Side-chain changes at the interface between a nanobody and a TIGR03066 family protein

The starting design was a 124-residue nanobody (VHH) that sat against the strands of a TIGR03066 family protein from Gemmataceae, making contact mainly through its CDR3 loop. All structures and effects described here were predicted computationally and assessed at the interface, not measured.

Target sequence: MSRLFSLSLLILSLSTAITLAQEKLDPKKLLGKWEPVDSKLTNLTLEFADKGKWTLTVEIMGKTEKAEGTYKLDGNKLEVTIAFAGQEQKEVLTVKKLTDTEFVTTDSKGKDEAFRRKK

Starting nanobody sequence: QVQLVESGGSLVQPGGSLRLSCAASGRTFSNYTNGWFRQAPGKEREFVAAISWSGDKINYADSAKGRFTLSRDNTKNTVYLQMNSLKPDDTAVYYCAARVTITVLGLRLVSIYWGQGTQVTVSS

The two are predicted to dock like this:
């Protein structure tokens, strides 16, 4: 009955390996400008740059606000920091989708946010 | 630049009424909480009243309760402070404020925007 036990372990190991491989993303696709798909935030731009730098540009009350921070993408985990209006914040996101045109995250509270590539 | 613009400040006798307005110029892309603050000469700026974006949560300072009513019209990006039974102690510059919260990438970014102020003088 050793054969049945060995097959079950192999199937479990393959499933784990496939799951881990499916979570690996191409970090180069994050580079550039993104805007939220939700039209309520049409004046907001994320820009991810080389060397782990990113910026937020947003129009609030007719004034353009700009803030800078750092990011690290490790597998499907995206860590971001930002300094805004004298406050420093950090979040760790799960990247659900990252293509040439789509960028989707899930935050630590399980909320999804979708972005599209901006020229 | 778009800013908050207060209006309606005036000279009024004790027991009188005034209606202050605070308009945000242009269309806003974010919900925000509005507040009124006031500053008398030689004193620190103090809270008067605040109203949530939906209008369902309104807070008043003790000095304003029962005399002041805060309301908002989001179609005009304007809040109104109806001030009744005015007293000399209500003499101050009244400032509108907007507290904007933006959520992006799970980050909660808070910014506060101030108007220029409108003078209210309660004197006989």
């Amino acid at each position: 009955m050793s054969r049945l036990f060995s097959l079950s372990l192999l199937i479990l190991s393959l499933s784990t390996a496939i799951t881990l491989a499916q979570e690996k993303l191409d970090p180069k696709k994050l580079l550039g400008k993104w805007e939220p798909v939700d039209s309520k935030l049409t004046n907001l731009t994320l820009e991810f740059a080389d060397k782990g730098k990113w910026t937020l540009t947003v129009e609030i009350m007719g004034k353009t606000e700009k803030a800078e921070g750092t990011y690290k993408l490790d597998g499907n985990k995206l860590e971001v920091t930002i300094a805004f209006a004298g406050q420093e914040q950090k979040e760790v996101l799960t990247v659900k989708k990252l293509t040439d045109t789509e960028f989707v995250t899930t935050d630590s509270k399980g909320k999804d946010e979708a972005f599209r590539r901006k020229k | 630049q778009v800013q908050l613009v207060e209006s309606g400040g005036s000279l009024v006798q004790p027991g009188g009424s005034l209606r202050l307005s605070c308009a945000a110029s242009g269309r806003t892309f974010s919900n925000y909480t509005n507040g009124w603050f006031r500053q008398a000469p030689g004193k620190e700026r103090e809270f008067v009243a605040a109203i949530s974006w939906s209008g369902d949560k309104i807070n008043y300072a003790d000095s304003a309760k029962g005399r002041f009513t805060l309301s908002r019209d989001n179609t005009k990006n304007t809040v109104y402070l109806q001030m009744n039974s005015l007293k000399p102690d209500d003499t101050a510059v009244y400032y509108c404020a907007a507290r904007v919260t933006i959520t992006v990438l799970g980050l909660r970014l808070v910014s506060i925007y101030w108007g220029q102020g409108t003078q209210v003088t309660v004197s006989s």

Residues are numbered sequentially along each chain rather than by an antibody scheme, and every mutation was made in the binder.

CDR3 lay along a largely hydrophobic surface. Binder V104 met target L44, L56 and F115, while binder L105 rested among target L46, W54, L93, F103 and F115. Binder L107 lay against target W54, V80, I82 and the stretch from Q89 to E91. Backbone hydrogen bonds joined binder L105 to target E113 and binder R108 to target Q89. Binder L109 and S111 touched target F84, and binder V100 and I102 touched target I60.

A second cluster formed around M61, in a loop of the target, which was contacted by binder V2, L4, T28, Y32, V100 and Y113. The last of these also formed a hydrogen bond with target E65.

1. The CDR1 mutations T28Y and F29Y were predicted to leave affinity for the target about as it was. Binder T28 had rested on target M61, whereas Y28 only grazed target L41 and E59. Binder Y29 kept neither of the phenylalanine's contacts with target N43 and E59, and binder V100 lost target M61. These contacts may have contributed little, and the starting design was retained.

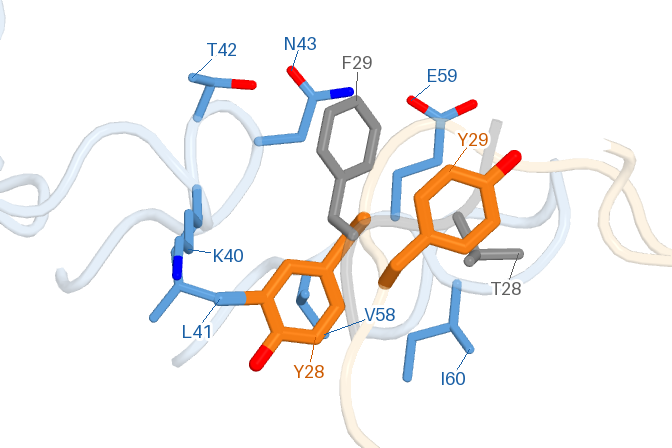
Binder mutations T28Y and F29Y, with old side chains in gray and new ones in orange, beside target K40 to N43 and V58 to I60 in blue. These views use one predicted model apiece and draw its polar contacts as dashes; the text counts only contacts that most of the models share.

2. In the calculations, F29E appeared to be neutral. The glutamate lost target N43 and only brushed target E59. Replacing an aromatic ring with a charge had no evident cost, which suggested that binder position 29 could face solvent. The mutation was not kept.

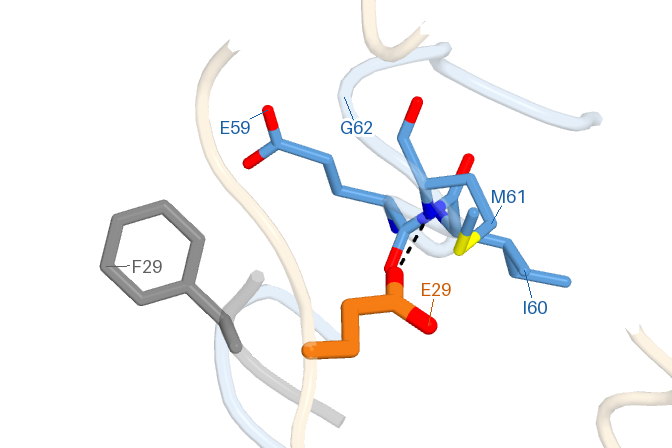
F29E near target E59, I60, M61 and G62, with the old binder superposed on the new pose.

3. Predicted binding strength for the L109N mutant was lower than for the best design so far, and it was discarded. Asparagine still touched target F84, as leucine had, but a polar amide was probably a poorer partner for that aromatic ring. Binder V100 also lost target M61, although the same loss had been tolerated in the first mutant.

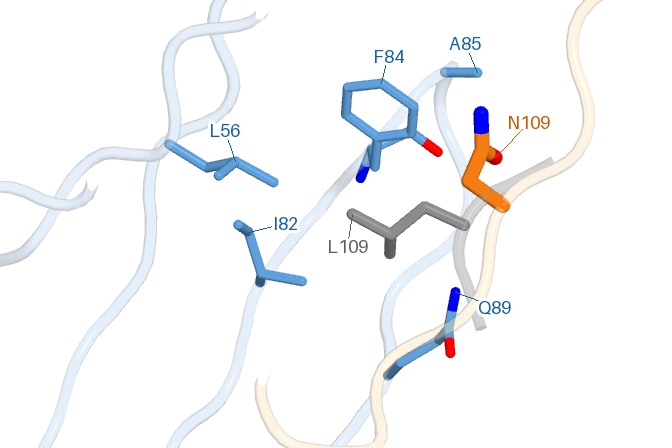
L109N with target L56, I82, F84, A85 and Q89.

4. Relative to the best design so far, F29Y alone did not appreciably alter the modelled association. The tyrosine again found no steady partner in place of target N43 and E59, further evidence that those contacts were dispensable. The starting design remained in place.

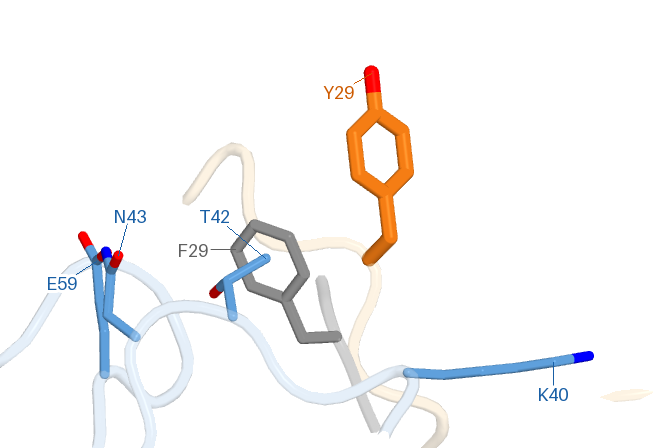
F29Y beside target K40, T42, N43 and E59.

5. With L105H, R108S and L109M applied, predicted binding was greatly reduced, and none was retained. Binder H105 gained a hydrogen bond to target T105 but lost the leucine's contacts with target L46 and W54. Binder S108 preserved the backbone bond to target Q89. Binder M109 reached target L56 and A67 as well as F84, while binder V104 lost target L56. A polar imidazole in a hydrophobic pocket was a plausible cause, although the mutations were not tested separately.

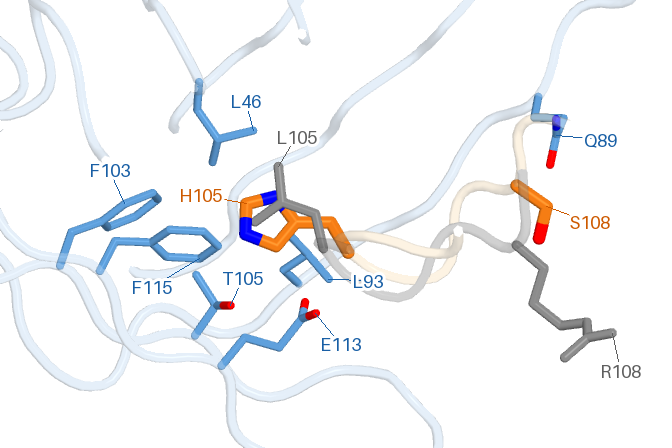
L105H and R108S with target L46, Q89, L93, F103, T105, E113 and F115.

6. F29L likely left complex formation unaffected, according to the prediction. Leucine lost the contacts with target N43 and E59 and made no lasting replacements. Aromatic, acidic and aliphatic side chains had thus performed alike at binder position 29, and the starting design was again retained.

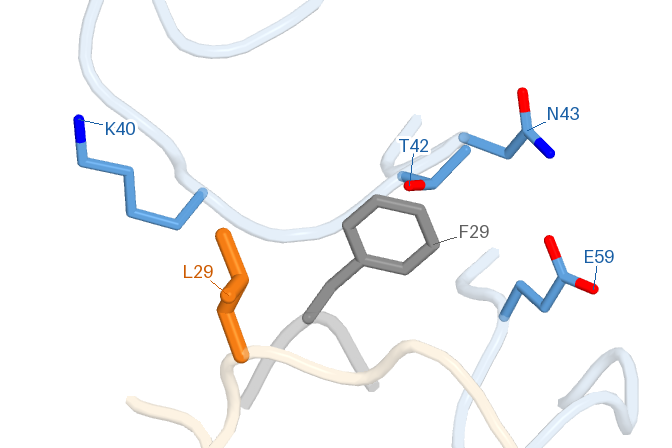
F29L beside target K40, T42, N43 and E59.

7. The combination of Y32F, L107Y and V110S sharply weakened predicted affinity and was dropped. Binder F32 stayed on target M61, and S110 gave up the valine's marginal contacts with target F84 and A85. Binder Y107 formed hydrogen bonds to the target backbone at V80, T81, I82 and Q89, but lost target K90 and E91. Binder R108 also lost its backbone bond to target Q89, and binder L105 lost target F103. The bulkier tyrosine may have displaced the loop at a cost that its new bonds could not repay.

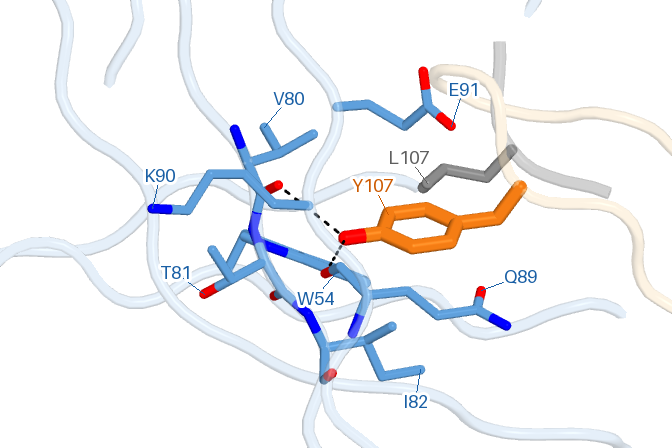
L107Y among target W54, V80, T81, I82 and Q89 to E91.

8. In the calculations, V104I and S111F together appeared to boost binding, and this mutant became the best design so far. Binder I104 kept the valine's partners, target L44, L56 and F115, with a slightly larger side chain. Where binder S111 had reached only target F84, phenylalanine also extended to target I60 and E65. Binder I102 gained target L41, while binder V100 lost target M61. Fuller coverage of nonpolar surface probably explained the gain, but neither mutation could be credited alone.

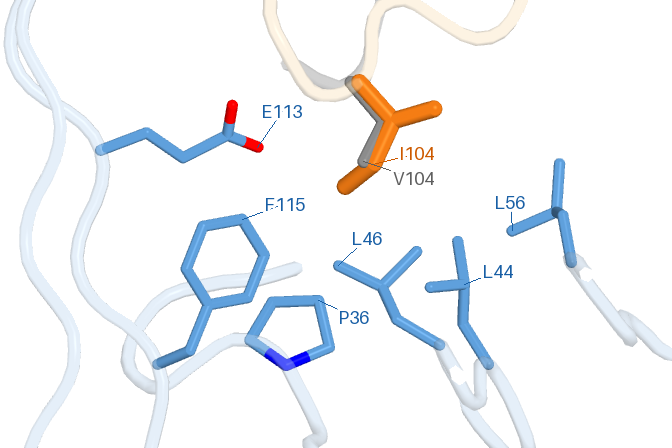
V104I among target P36, L44, L46, L56, E113 and F115.

9. Computed binding strength for the Y32F mutant was higher than for the best design so far, and the mutation was carried forward. Both rings rested on target M61, so the contacts did not explain the difference. Removing the hydroxyl may have lowered the cost of shielding this side chain from water beside the methionine.

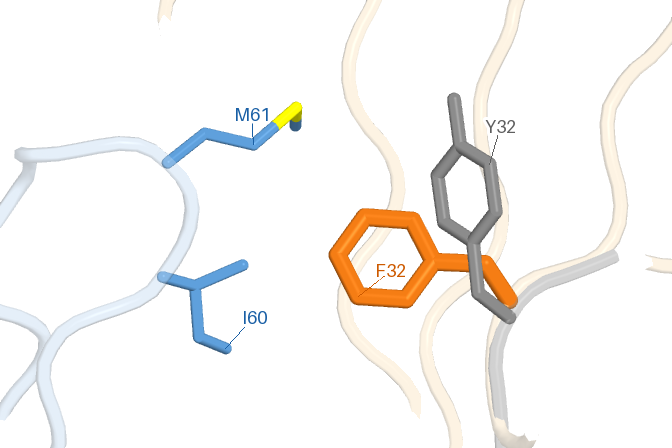
Y32F beside target I60 and M61.

10. Relative to the best design so far, T28M, F29N and V100F strengthened the modelled association, and all three were kept. Binder T28 had by then no steady contact, whereas M28 reached target M61. Binder F29 had come to rest on target L41, which N29 only grazed. Binder F100 touched target I60 as the valine had, and binder I102 lost target V58. Additional nonpolar bulk around target I60 and M61 was a reasonable explanation, though the individual contributions were unresolved.

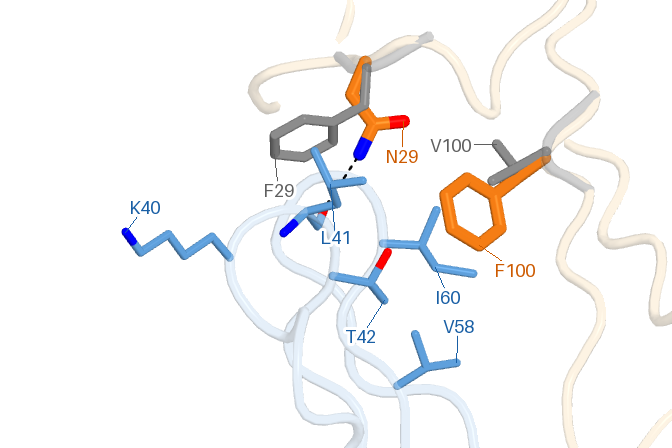
V100F and F29N with target K40, L41, T42, V58 and I60.

11. With L105F applied, binding was predicted to be maintained, and leucine stayed. Phenylalanine preserved the contacts with target L46, W54, V80, L93, F103 and F115 and the backbone bond to target E113, and it also reached target F48. Neighbouring contacts shifted both ways: binder I102 and L109 gained target L56, while binder I104 lost target L44 and binder L107 lost target V80. The pocket seemed to accept a larger hydrophobic residue without net benefit.

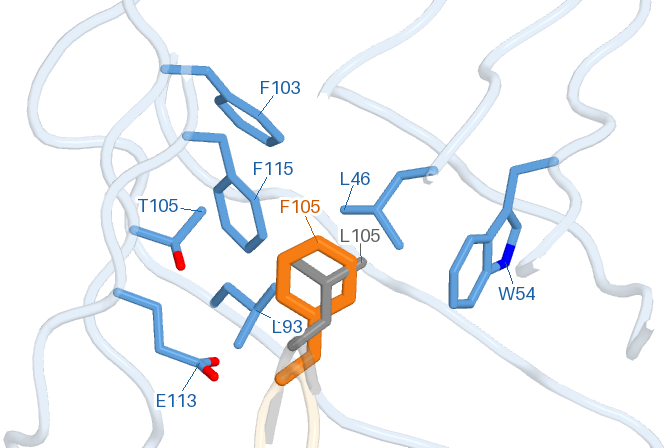
L105F among target L46, W54, L93, F103, T105, E113 and F115.

12. M28E with F111L was predicted to strongly disfavor complex formation, and both were discarded. Binder E28 lost the methionine's contact with target M61, and the binder's framework contacts from Q3 and S25 to that residue also disappeared, although binder V2 gained one. Binder L111 kept target E65 and F84 but, unlike phenylalanine, did not reach target V58 and I60. Both mutations thinned the packing along the same stretch of the target, and either could have been responsible.

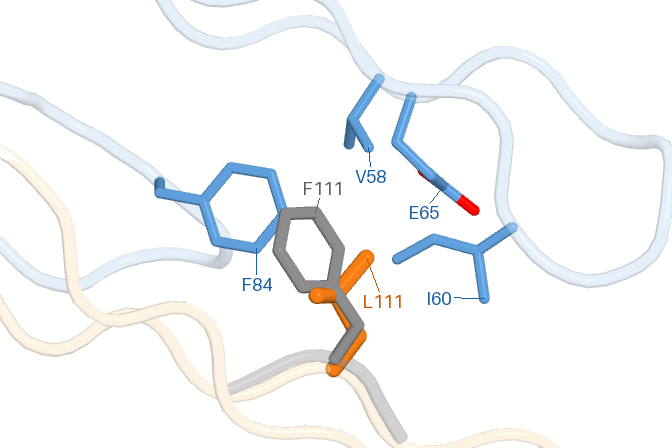
F111L with target V58, I60, E65 and F84.

13. The pair N31D and I104P weakened predicted affinity and was not kept. Binder N31 had no steady partner, and D31 merely brushed target L41. Binder P104 retained target L56 but lost target L44 and F115, and binder Q3 and L4 slipped off target M61. Proline is compact and constrains the backbone, which made it the likelier cause, although a cost from the aspartate could not be excluded.

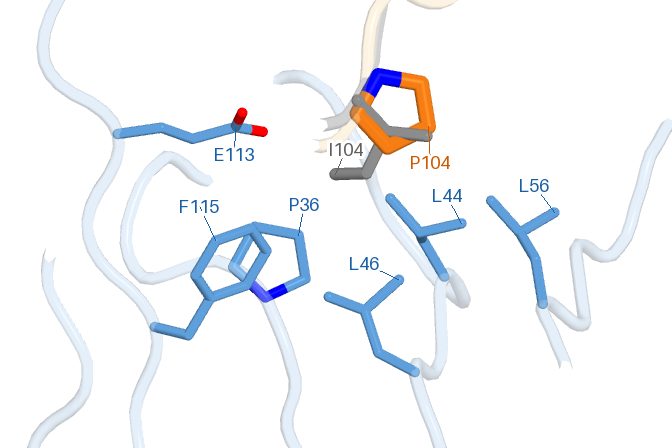
I104P among target P36, L44, L46, L56, E113 and F115.

14. In the calculations, F100W and L107N appeared to compromise binding severely, and neither was adopted. Binder W100 added target V58 and F84 to the existing contact with target I60. Binder N107, however, kept only target I82 and Q89, losing W54, V80, K90 and E91. The short polar residue probably left a hydrophobic site poorly filled, though the bulky tryptophan may also have disturbed the fit.

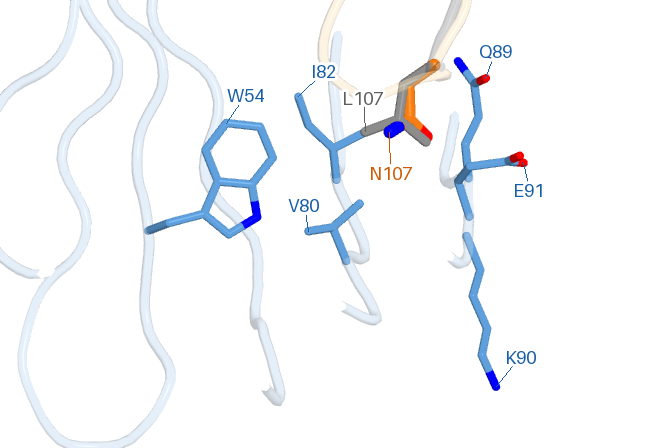
L107N with target W54, V80, I82 and Q89 to E91.

15. Predicted binding strength for the mutant carrying I104Y, L105I and F111H was far lower than for the best design so far, which was retained. Binder Y104 exchanged target L56 for target P36 and E113. Binder I105, branched closer to the backbone than leucine, lost target L46, V80 and F103 and the backbone bond to target E113. Binder H111 touched target F84 and A85 but no longer V58, I60 or E65. Hydrophobic packing was lost at every mutated site, so the penalty may have been shared.

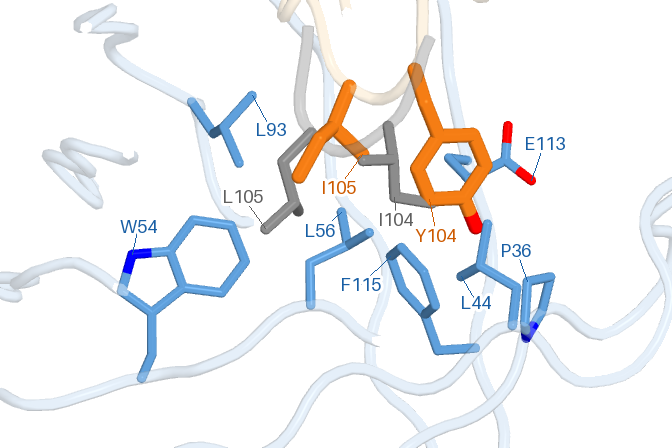
I104Y and L105I with target P36, L44, W54, L56, L93, E113 and F115.

16. Relative to the best design so far, N29F and L107M weakened the modelled association and were set aside. Binder F29 rested on target T42, whereas asparagine had only grazed target L41. Binder M107 kept all the leucine's partners, and binder I104 gained target L46, so the contacts did not account for the decline. The earlier tolerance at position 29 pointed tentatively to the methionine, whose flexible chain may have been costlier to order.

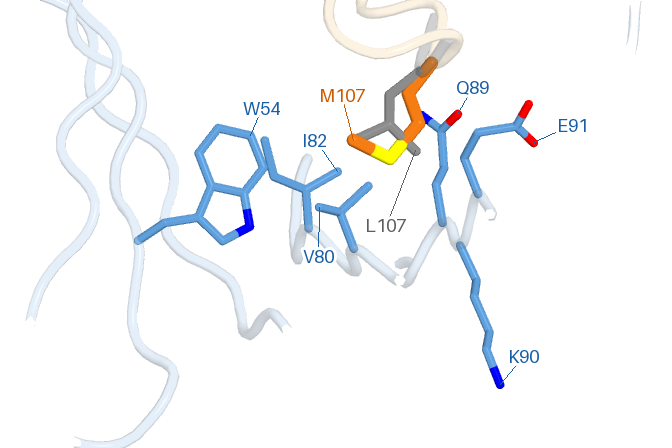
L107M with target W54, V80, I82 and Q89 to E91.

17. With V110I applied, binding was expected to be maintained, and valine was kept. Both residues made only glancing contact with target F84, so the added carbon presumably had little to pack against.

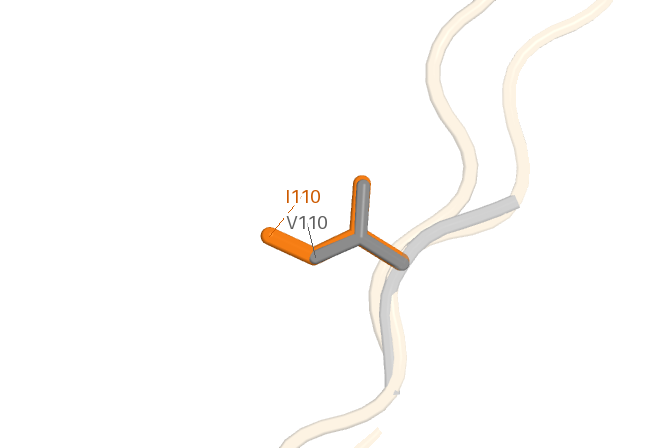
V110I, with no target residue close enough to be drawn.

The best design overall was the tenth mutant, which carried T28M, F29N, Y32F, V100F, V104I and S111F. It was predicted to bind far better than the starting design, and its interface was modelled with confidence.

Final nanobody sequence: QVQLVESGGSLVQPGGSLRLSCAASGRMNSNFTNGWFRQAPGKEREFVAAISWSGDKINYADSAKGRFTLSRDNTKNTVYLQMNSLKPDDTAVYYCAARFTITILGLRLVFIYWGQGTQVTVSS

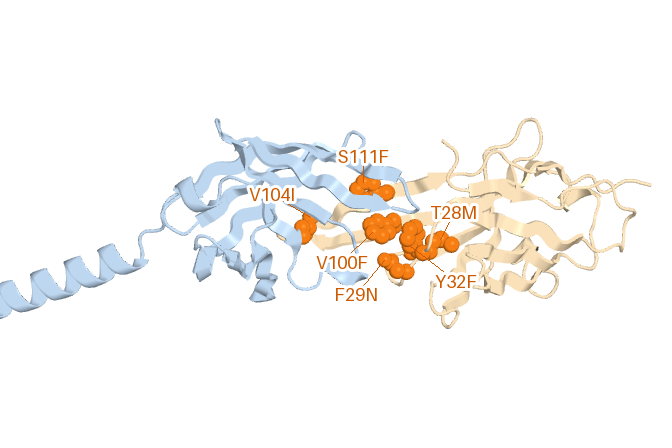
The whole final complex, with the target in pale blue, the binder in pale orange and the side chains that differ from the start as orange spheres.

Taken together, the predictions favored a binder whose CDR3 laid well-fitted hydrophobic side chains across the target's strands while keeping backbone hydrogen bonds to target E113 and Q89. The preferred binder residues were isoleucine at 104, leucine or phenylalanine at 105, and leucine at both 107 and 109. Around target I60 and M61, the predictions favored methionine at binder position 28 and phenylalanine at 32, 100 and 111, alongside the unchanged binder Y113 and its hydrogen bond to target E65. Of the retained mutations, only Y32F was shown to help on its own. Binder position 29 tolerated varied chemistry, and position 110 accepted a conservative change.

The predictions disfavored asparagine at binder position 109. They also disfavored combinations that placed polar residues at 105, 107 or 111, proline or tyrosine at 104, isoleucine at 105, tyrosine or methionine at 107, or glutamate at 28 with leucine at 111. Mutants that gained hydrogen bonds while disturbing the hydrophobic packing fared much worse, which suggested that nonpolar fit mattered more to this target than additional polar contacts.